Substitutions in an antibody Fv modelled against a SAM-dependent methyltransferase

The starting design was an antibody Fv modelled against an acidic, largely helical surface of a SAM-dependent methyltransferase, whose sequence here may represent a single domain. All structures and effects on binding were predicted in silico rather than measured.

Target: MTEVSTRSVRDAAVATRLRRTTALDVPEEFETWSVSDLADWLHDTEDDPQVSDEDFYQARKAVQMLGVEDV

Starting design: VH: DVQLVESGGGLVQPGGSRKLSCAASGFTDSDPRMHWVRQAPEMGLEWVAYIRGNGPLKYYGDTVKGRFTISRDNPKNTLFLQMTSLRSEDTAMYYCARNGDGRIPPGGNIEYWGQGTSVTVSS VL: NIMLTQSPSSLAVSAGERVTMSCKSTQSLFSRYRGKNYLAWYQQKPGQSPKLLIYWASNRASGVPDRFTGSGSGTDFTLTINSVQPEDLAVYYCHQYKRPPTFGGGTKLEIK

The predicted pose of the binder on its target:
């Protein structure tokens, strides 16, 4: 049976913190996305010249915590 | 009148080092994304390196990783490529390149190219 | 890395003819978030730097004549020149800009 995991709670907290601490448009249910989709989002975010370096670094940290490697 | 001008090329021996420069002028925006792209004689284009913003975020192509370092001096509006442990296969025209303004298409990918500076690695 | 394979490697046509060239990628270039494909086409005339023609697979860059059309999605992309002009003599490169960026090997277009 499915249980609420420590990982699921942590992932939700990662997304909440990113929304709270940056000006980024963080997608709904971001923390449930596949690693491939998260990597694509991070690239789109990097490619946006309106995104500050600080916000981008926070986005990269968040995506890494959600399981994307080599970013 | 936007312009990218590369310099610092020339003849160098295998194992040597060389630092390329690219002066950017005429840009009215502060788009943070710049690249080096190279083209060996009679060959296709090869992406070499990328830098975003004030410099910590950098990426390199597999063929140059560990030997080349991209950097920039934002006050001088200048991009650099430090090359070390040069090999004959590094012989190429080296282009400085910049992304367009992301607010207006075709922003989001490389739009501006310099004329190139030639590097020849030969004994 | 995402590899791009272009075909044909070269072709020669008469002015006024229609030309089609292919670019295939080893992985999908589609971004679910943007709803776009991270694929561009560049033109490099002899002795010149590359020039952007098409971005997001199908959008013409500013100043590019409407005879140039980009199409395709996912892993299969096409550049079409509907009525080739003498000044279209160039090598055409596809470029993917997901990550890390790569270029195709190029298609050389000659005009008879």
């Amino acid at each position: 049976m499915t249980e609420v995991s420590t990982r699921s709670v942590r992932d939700a907290a990662v997304a909440t913190r990113l929304r709270r601490t940056t000006a980024l448009d963080v997608p709904e249910e971001f923390e449930t996305w596949s690693v491939s989709d998260l990597a694509d989002w991070l690239h789109d975010t990097e490619d946006d010249p309106q995104v500050s370096d600080e916000d981008f670094y926070q986005a990269r940290k968040a995506v890494q915590m959600l399981g994307v490697e080599d970013v | 009148d936007v312009q990218l001008v590369e310099s610092g090329g020339g003849l160098v021996q295998p194992g040597g080092s060389r630092k390329l420069s690219c002066a950017a002028s005429g840009f009215t925006d502060s788009d943070p994304r710049m690249h080096w792209v190279r083209q060996a004689p009679e060959m296709g284009l090869e992406w070499v390196a990328y830098i975003r913003g004030n410099g910590p975020l950098k990426y390199y192509g597999d063929t140059v990783k560990g030997r080349f370092t991209i950097s920039r001096d934002n006050p001088k509006n200048t991009l650099f490529l430090q090359m070390t442990s040069l090999r004959s296969e590094d012989t190429a025209m080296y282009y400085c390149a910049r992304n367009g303004d992301g607010r207006i298409p075709p922003g989001g990918n490389i739009e501006y190219w310099g004329q190139g500076t030639s590097v020849t690695v030969s004994s | 890395n995402i590899m791009l394979t272009q075909s044909p490697s070269s072709l020669a046509v008469s002015a006024g003819e229609r030309v089609t060239m292919s670019c295939k990628s080893t992985q999908s270039l589609f971004s679910r978030y943007r709803g776009k494909n991270y694929l561009a086409w560049y033109q490099q005339k002899p002795g010149q730097s590359p020039k952007l023609l098409i971005y997001w697979a199908s959008n013409r860059a500013s100043g590019v004549p409407d005879r140039f059309t980009g199409s395709g999605s996912g892993t299969d992309f096409t550049l079409t020149i509907n009525s080739v002009q003498p000044e279209d003599l160039a090598v055409y490169y596809c470029h993917q800009y997901k990550r890390p960026p790569t270029f195709g090997g190029g298609t050389k277009l000659e005009i008879k």

Numbering is sequential along each chain. Antibody residues are marked VH or VL, and unmarked residues belong to the target. VH Arg33, VH Tyr50 and VH Arg52 engaged Glu46, Asp47 and Asp53, while VH Leu57 lay against Phe56 and Tyr57. The first and third VL loops covered the helix bearing Asp37, Asp40, His43 and Asp44.

The first mutant combined VH R103T with VL K98H. The arginine had rested on Gln50, and the lysine had formed a salt bridge with Asp40. This mutant underperformed the starting design in silico and yielded no reliable pose. Removing two positive charges may have been costly against so acidic a surface.

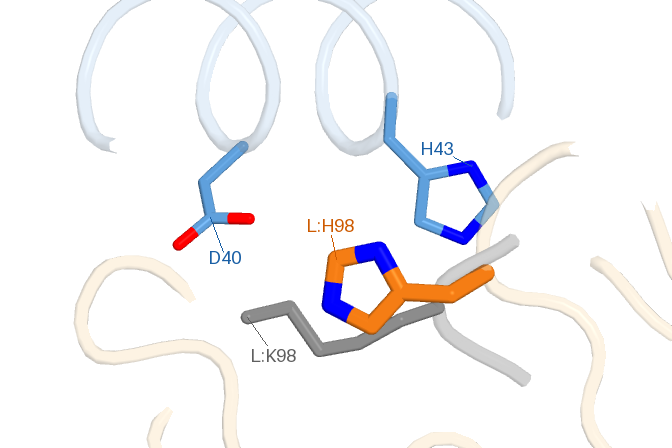
VL K98H is shown near Asp40 and His43, with the old side chain gray, the new one orange and target residues blue. Only one of the repeated predictions is pictured each time, with dashes for its possible hydrogen bonds; a bond that most other predictions lack is treated as absent in the text.

VH P32M and P56N were then combined with VL Y38T and R99Q. VH Pro32 had no stable contact, VH Pro56 touched Tyr57, VL Tyr38 lay against His43 and hydrogen-bonded to Asp44, and VL Arg99 rested on His43. In silico, the combination underperformed the starting design. It could not be placed with confidence, leaving the cause unresolved.

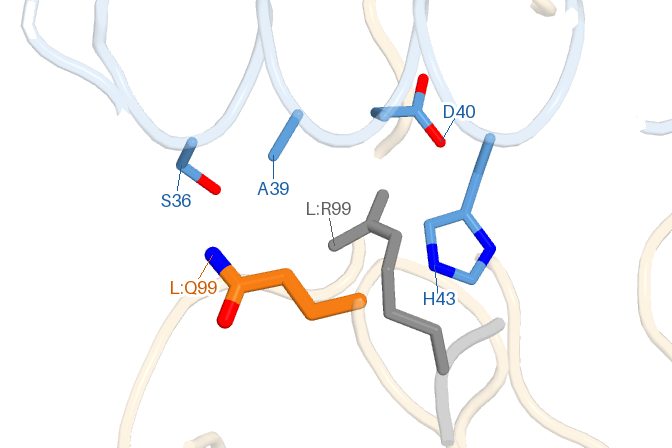
VL R99Q is shown with Ser36, Ala39, Asp40 and His43.

Another mutant carried VH P56L, L57I and G108N. The proline had touched Tyr57, the leucine both Phe56 and Tyr57, and the glycine had only grazed Asp47. It outperformed the starting design in silico and became the best design so far. VH Leu56 made no stable contact, VH Ile57 kept both aromatic partners, and VH Asn108 hydrogen-bonded to the side chain and backbone of Asp47. These added bonds may have helped, although no substitution was tested alone.

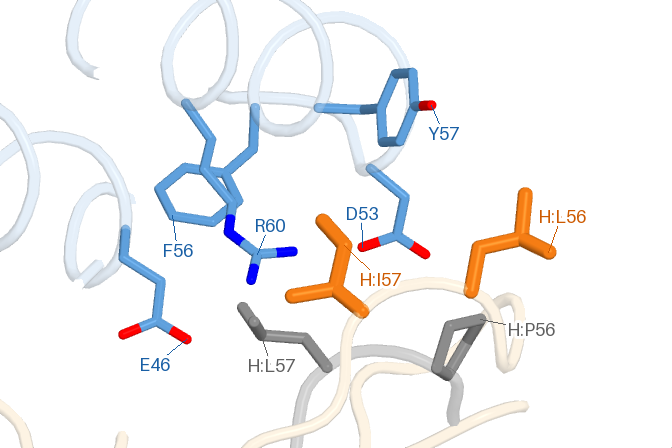
VH L57I and P56L are shown with Glu46, Asp53, Phe56, Tyr57 and Arg60.

VH N54E replaced an asparagine that lay against Asp53 and bonded to it through its own backbone. The mutant outperformed the best design so far in silico and was carried forward. The glutamate kept these contacts and added a hydrogen bond to the Asp53 backbone, while VH Arg52 regained bonds to the backbones of Asp48 and Val51. This richer network apparently outweighed the repulsion between neighbouring carboxylates.

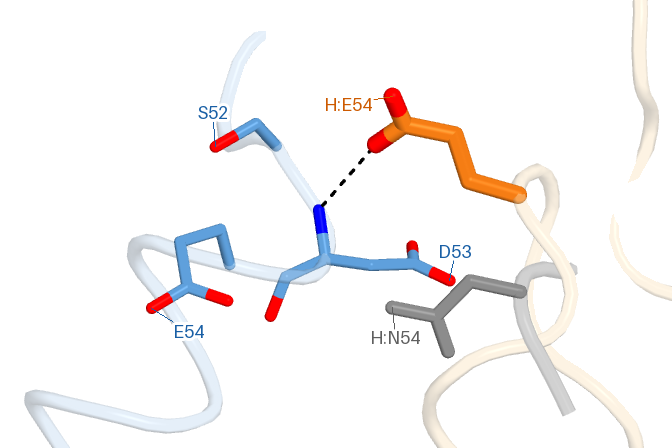
VH N54E is shown with Ser52, Asp53 and Glu54 of the target.

VH L56K and I57V altered a leucine that now contacted Asp53 and an isoleucine spanning Asp53, Phe56 and Tyr57. The pair underperformed in silico. The lysine preserved the leucine's contacts without gaining a salt bridge, and the shorter valine no longer reached Tyr57. Reduced cover of the aromatic patch was one plausible cause.

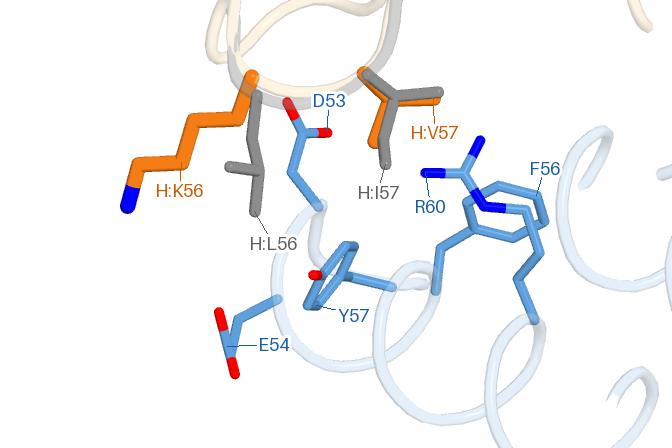
VH I57V and L56K are shown with Asp53, Glu54, Phe56, Tyr57 and Arg60 of the target.

VH R33M removed an arginine that hydrogen-bonded to the backbones of Glu46 and Asp47. In silico, this mutant underperformed the best design so far. Methionine merely rested on Glu46, and VH Arg52 lost its salt bridge to that residue. The position probably needed a hydrogen-bond donor for the backbone carbonyls, which methionine could not supply.

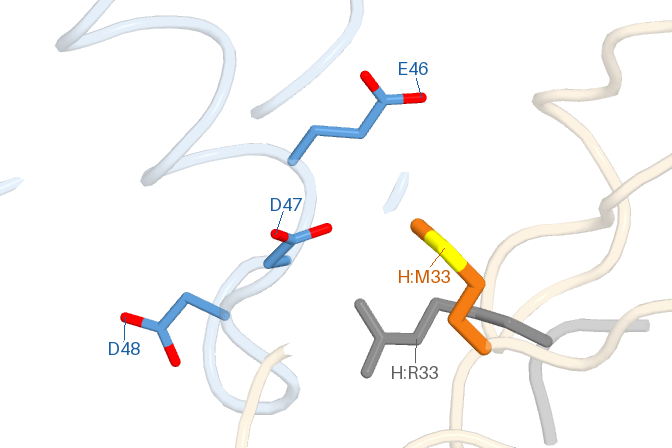
VH R33M is shown with Glu46, Asp47 and Asp48.

VH E54H exchanged the glutamate that was bonded to Asp53 despite their like charges. The resulting design underperformed in silico. Histidine relieved the repulsion but lost the bond to the Asp53 backbone, and VH Gly55 and VH Leu56 lost their backbone bonds to Asp53. The fit of the loop therefore seemed to matter more than charge at this position.

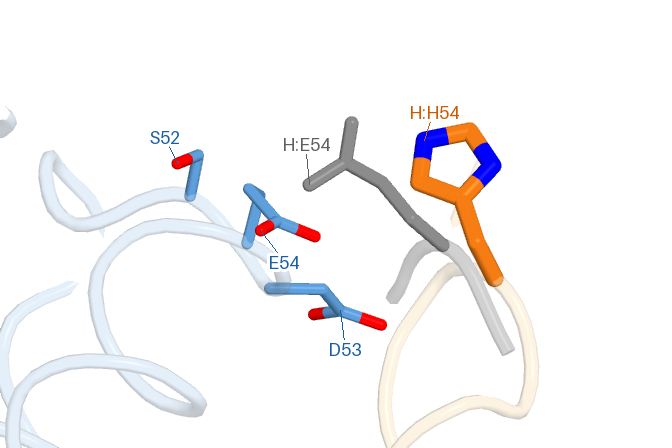
VH E54H is shown with Ser52, Asp53 and Glu54 of the target.

VH G53A, L56K and N108H were introduced with VL S31Y. The glycine had grazed Asp53, the leucine had contacted it, the asparagine had bonded to Glu46 and Asp47, and the serine to Asp44. This mutant underperformed in silico by a wide margin. The alanine and lysine changed little, but VH His108 kept only Asp47, and VL Tyr31 traded the Asp44 bond for one to the Asp40 backbone, lying against both residues. Lost bonds to Glu46 and Asp44 may have contributed, though their effects could not be separated.

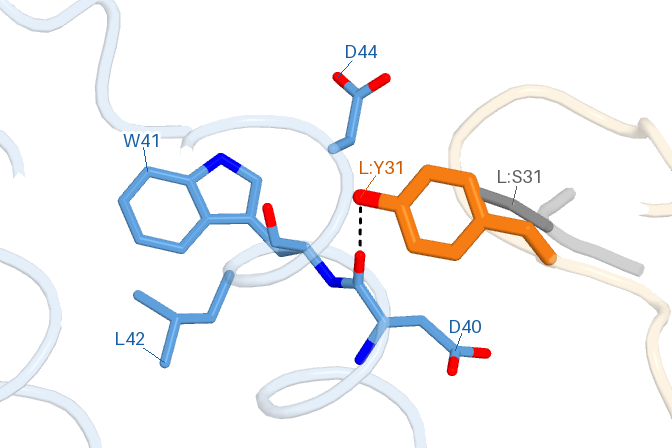
VL S31Y is shown with Asp40, Trp41, Leu42 and Asp44.

VL Y33F and Y38R replaced two tyrosines, the first lying against Trp33 and Asp44, the second touching His43 and bonded to Asp44. Together they outperformed the best design so far in silico, and both were retained. VL Phe33 settled against Trp33, Asp40 and Trp41, while VL Arg38 kept His43 and formed a salt bridge with Asp47. A nonpolar ring suited to the tryptophans and a cation suited to the acidic helix were both plausible contributors.

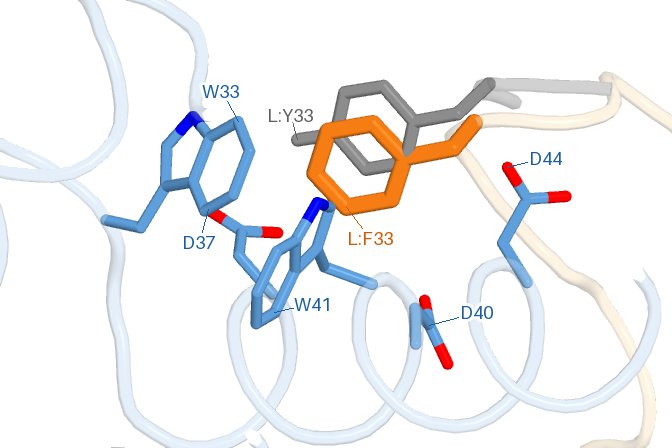
VL Y33F is shown with Trp33, Asp37, Asp40, Trp41 and Asp44 of the target.

VH E54D with VL F33Q changed the glutamate beside Ser52 and Asp53 and the ring against the tryptophans. Here the mutant underperformed markedly in silico. The aspartate kept the Asp53 bonds but no longer touched Ser52. The glutamine contacted Asp40 and Asp44 and left both tryptophans, making lost aromatic packing the likelier, though unproven, explanation.

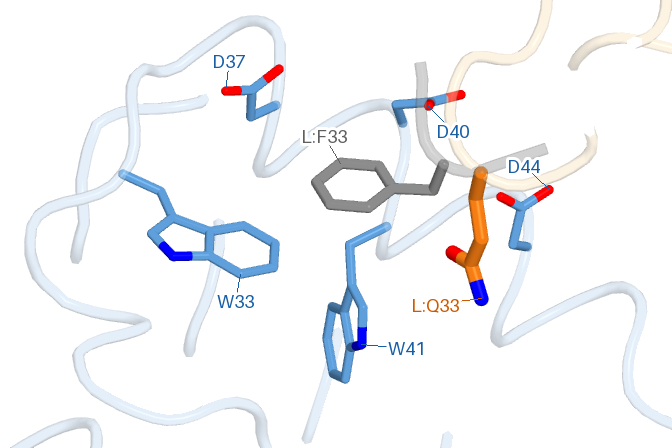
VL F33Q is shown with Trp33, Asp37, Asp40, Trp41 and Asp44 of the target.

VH Y50K replaced a tyrosine that both lay against Glu46 and hydrogen-bonded to it. The lysine mutant underperformed in silico. It did form a salt bridge with Glu46, and VH Tyr59 also engaged that residue. A flexible charged chain was apparently a poor exchange for a rigid ring with a well-placed hydroxyl.

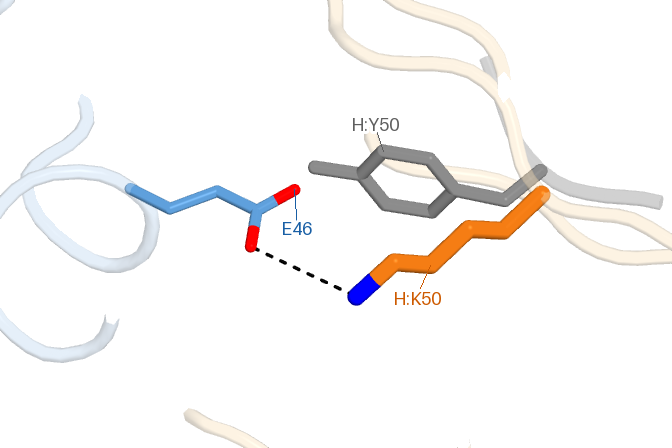
VH Y50K is shown with Glu46.

VH I57N, Y59A, D101Y and R103K were tested together. The isoleucine had covered Asp53, Phe56 and Tyr57, the tyrosine had bonded to Arg60 and touched Val71, the aspartate had grazed Pro49, and the arginine had rested on Pro49 and Gln50. The mutant roughly matched the best design so far in silico and was not adopted. VH Asn57 kept the aromatic contacts and bonded to Asp53 and Arg60, VH Ala59 kept only Val71, and VH Tyr101 and VH Lys103 made no stable contact. Gains and losses may have cancelled.

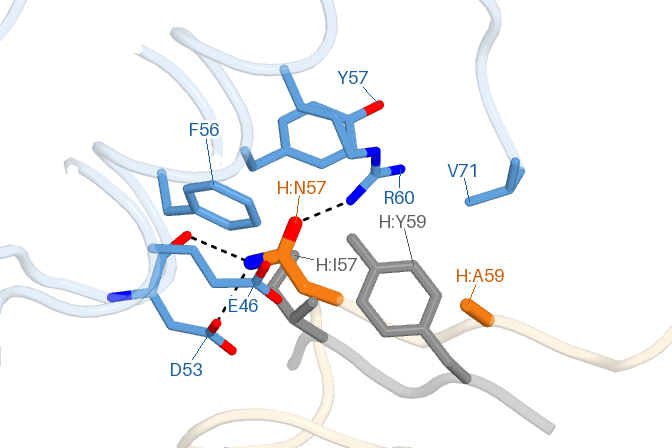
VH I57N and Y59A are shown with Glu46, Asp53, Phe56, Tyr57, Arg60 and Val71 of the target.

VH I57Y and Y59F changed the same isoleucine and tyrosine, alongside VL R34Y, which removed a salt bridge to Asp44. In silico, this combination underperformed substantially. VH Tyr57 kept the aromatic patch but lost Asp53, VH Phe59 shifted from Arg60 and Val71 to Glu46, and VL Tyr34 lay against Asp44 and bonded to its backbone. The loss of several polar anchors, including a backbone bond from VH Glu54 to Asp53, may explain the decline.

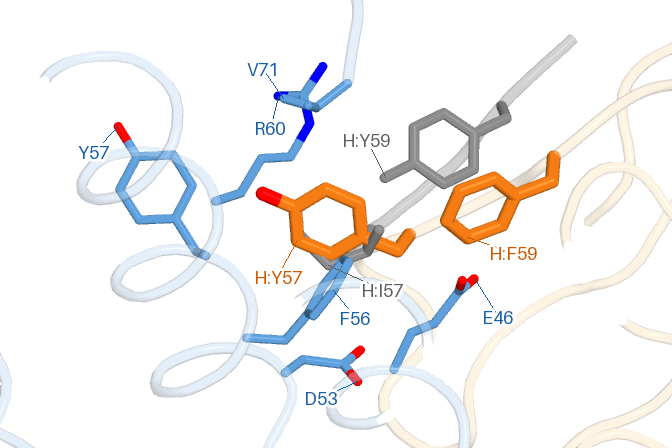
VH I57Y and Y59F are shown with Glu46, Asp53, Phe56, Tyr57, Arg60 and Val71 of the target.

VL F33W and R34K were conservative changes to the ring against Trp33, Asp40 and Trp41 and the arginine paired with Asp44. The mutant underperformed in silico. The tryptophan kept the ring's contacts and added Asp44, but the lysine touched Asp44 without a salt bridge. This suggested that the guanidinium group mattered beyond its charge, although the larger ring could also have been responsible.

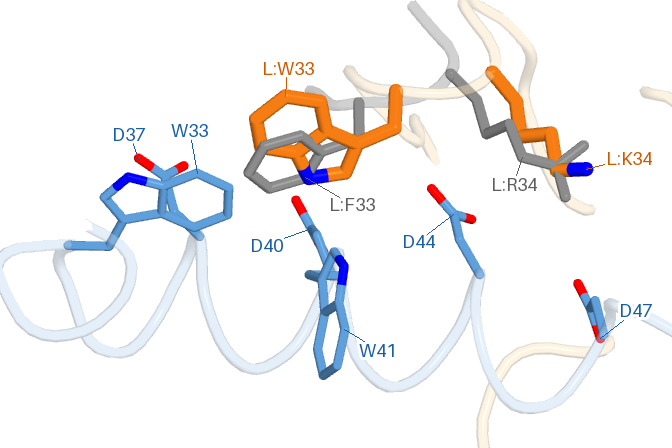
VL F33W and R34K are shown with Trp33, Asp37, Asp40, Trp41, Asp44 and Asp47 of the target.

VH R33L was combined with VL F30W and R34L. The arginines had formed salt bridges with Asp47 and Asp44, respectively, and the phenylalanine had only brushed Asp40. This design underperformed the best design so far in silico. Each leucine stayed against its aspartate, and the tryptophan found no stable partner. Nonpolar side chains probably left these carboxylates poorly compensated.

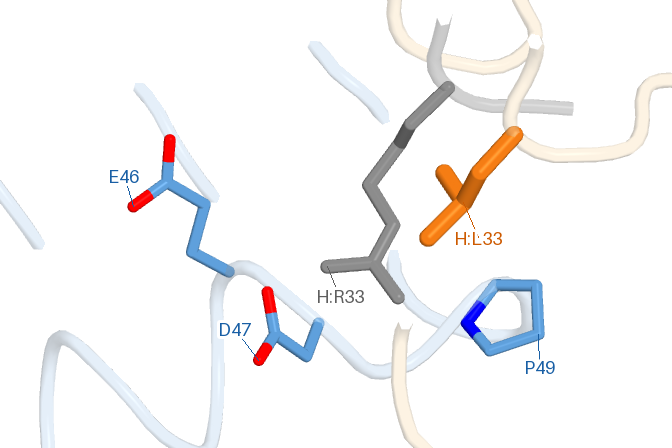
VH R33L is shown with Glu46, Asp47 and Pro49.

VH G53L and P105V were joined with VL R99I and P101H. The glycine had grazed Asp53, neither proline had a stable contact, and the arginine had paired with Glu46 and touched Val71. The mutant outperformed the best design so far in silico and replaced it. VH Leu53 lay against Pro49 and Ser52, VL Ile99 rested on Glu46, and VH Arg52 regained its salt bridge to Glu46. Neither proline replacement engaged the target. Added packing around Pro49, now also touched by VH Asp31 and VH Arg33, may have driven the gain.

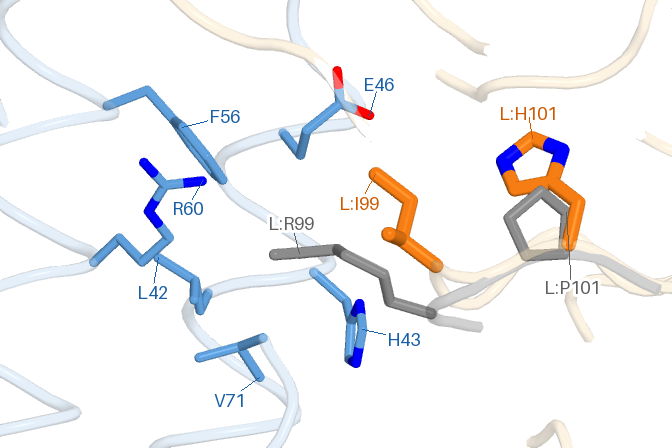
VL R99I and P101H are shown with Leu42, His43, Glu46, Phe56, Arg60 and Val71.

VL K98I and I99M changed residues resting on His43 and Glu46, respectively. In silico, the mutant performed about as well as the best design so far and was not retained. VL Ile98 kept His43, whereas VL Met99 only skimmed Glu46. The lysine's charge seemed dispensable in this setting.

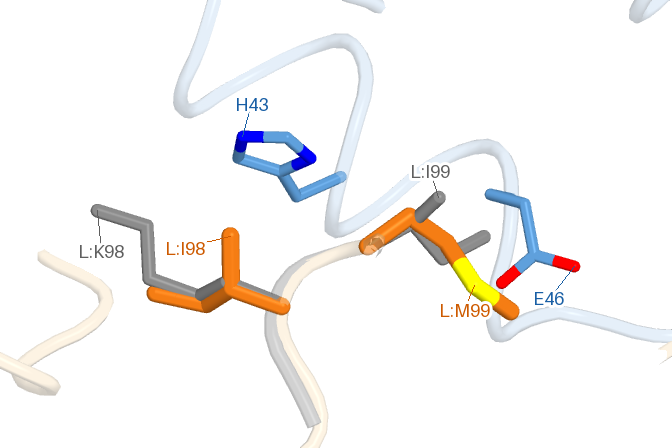
VL I99M and K98I are shown with His43 and Glu46.

The best design overall thus carried VH G53L, N54E, P56L, L57I, P105V and G108N with VL Y33F, Y38R, R99I and P101H. It far outperformed the starting design in silico, and its interface was predicted with confidence.

Final design: VH: DVQLVESGGGLVQPGGSRKLSCAASGFTDSDPRMHWVRQAPEMGLEWVAYIRLEGLIKYYGDTVKGRFTISRDNPKNTLFLQMTSLRSEDTAMYYCARNGDGRIVPGNNIEYWGQGTSVTVSS VL: NIMLTQSPSSLAVSAGERVTMSCKSTQSLFSRFRGKNRLAWYQQKPGQSPKLLIYWASNRASGVPDRFTGSGSGTDFTLTINSVQPEDLAVYYCHQYKIPHTFGGGTKLEIK

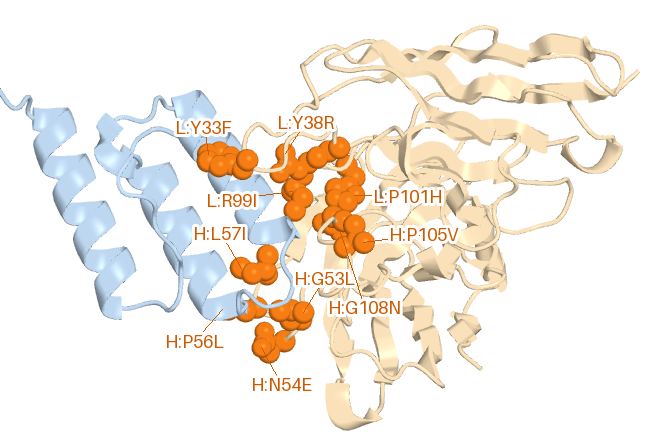
The final complex is shown with the target pale blue, the Fv pale orange and side chains differing from the start as orange spheres.

Overall, the predictions favored hydrogen-bond donors around Asp44, Glu46, Asp47 and Asp53, supplied by arginines at VH 33, VH 52, VL 34 and VL 38, tyrosine at VH 50 and asparagine at VH 108. Glutamate was preferred at VH 54, where the loop gripped Asp53. The better designs also covered Trp33 and Trp41 with phenylalanine at VL 33, Pro49 with leucine at VH 53, and Phe56 and Tyr57 with isoleucine at VH 57, although these preferences came from combined substitutions. The predictions disfavored nonpolar residues at VH 33, histidine at VH 54 and, less certainly, a polar residue at VL 33 or any tested replacement of the arginine at VL 34. They also argued against adding positive charge for its own sake, since lysine at VH 50 gained a salt bridge yet lowered predicted binding.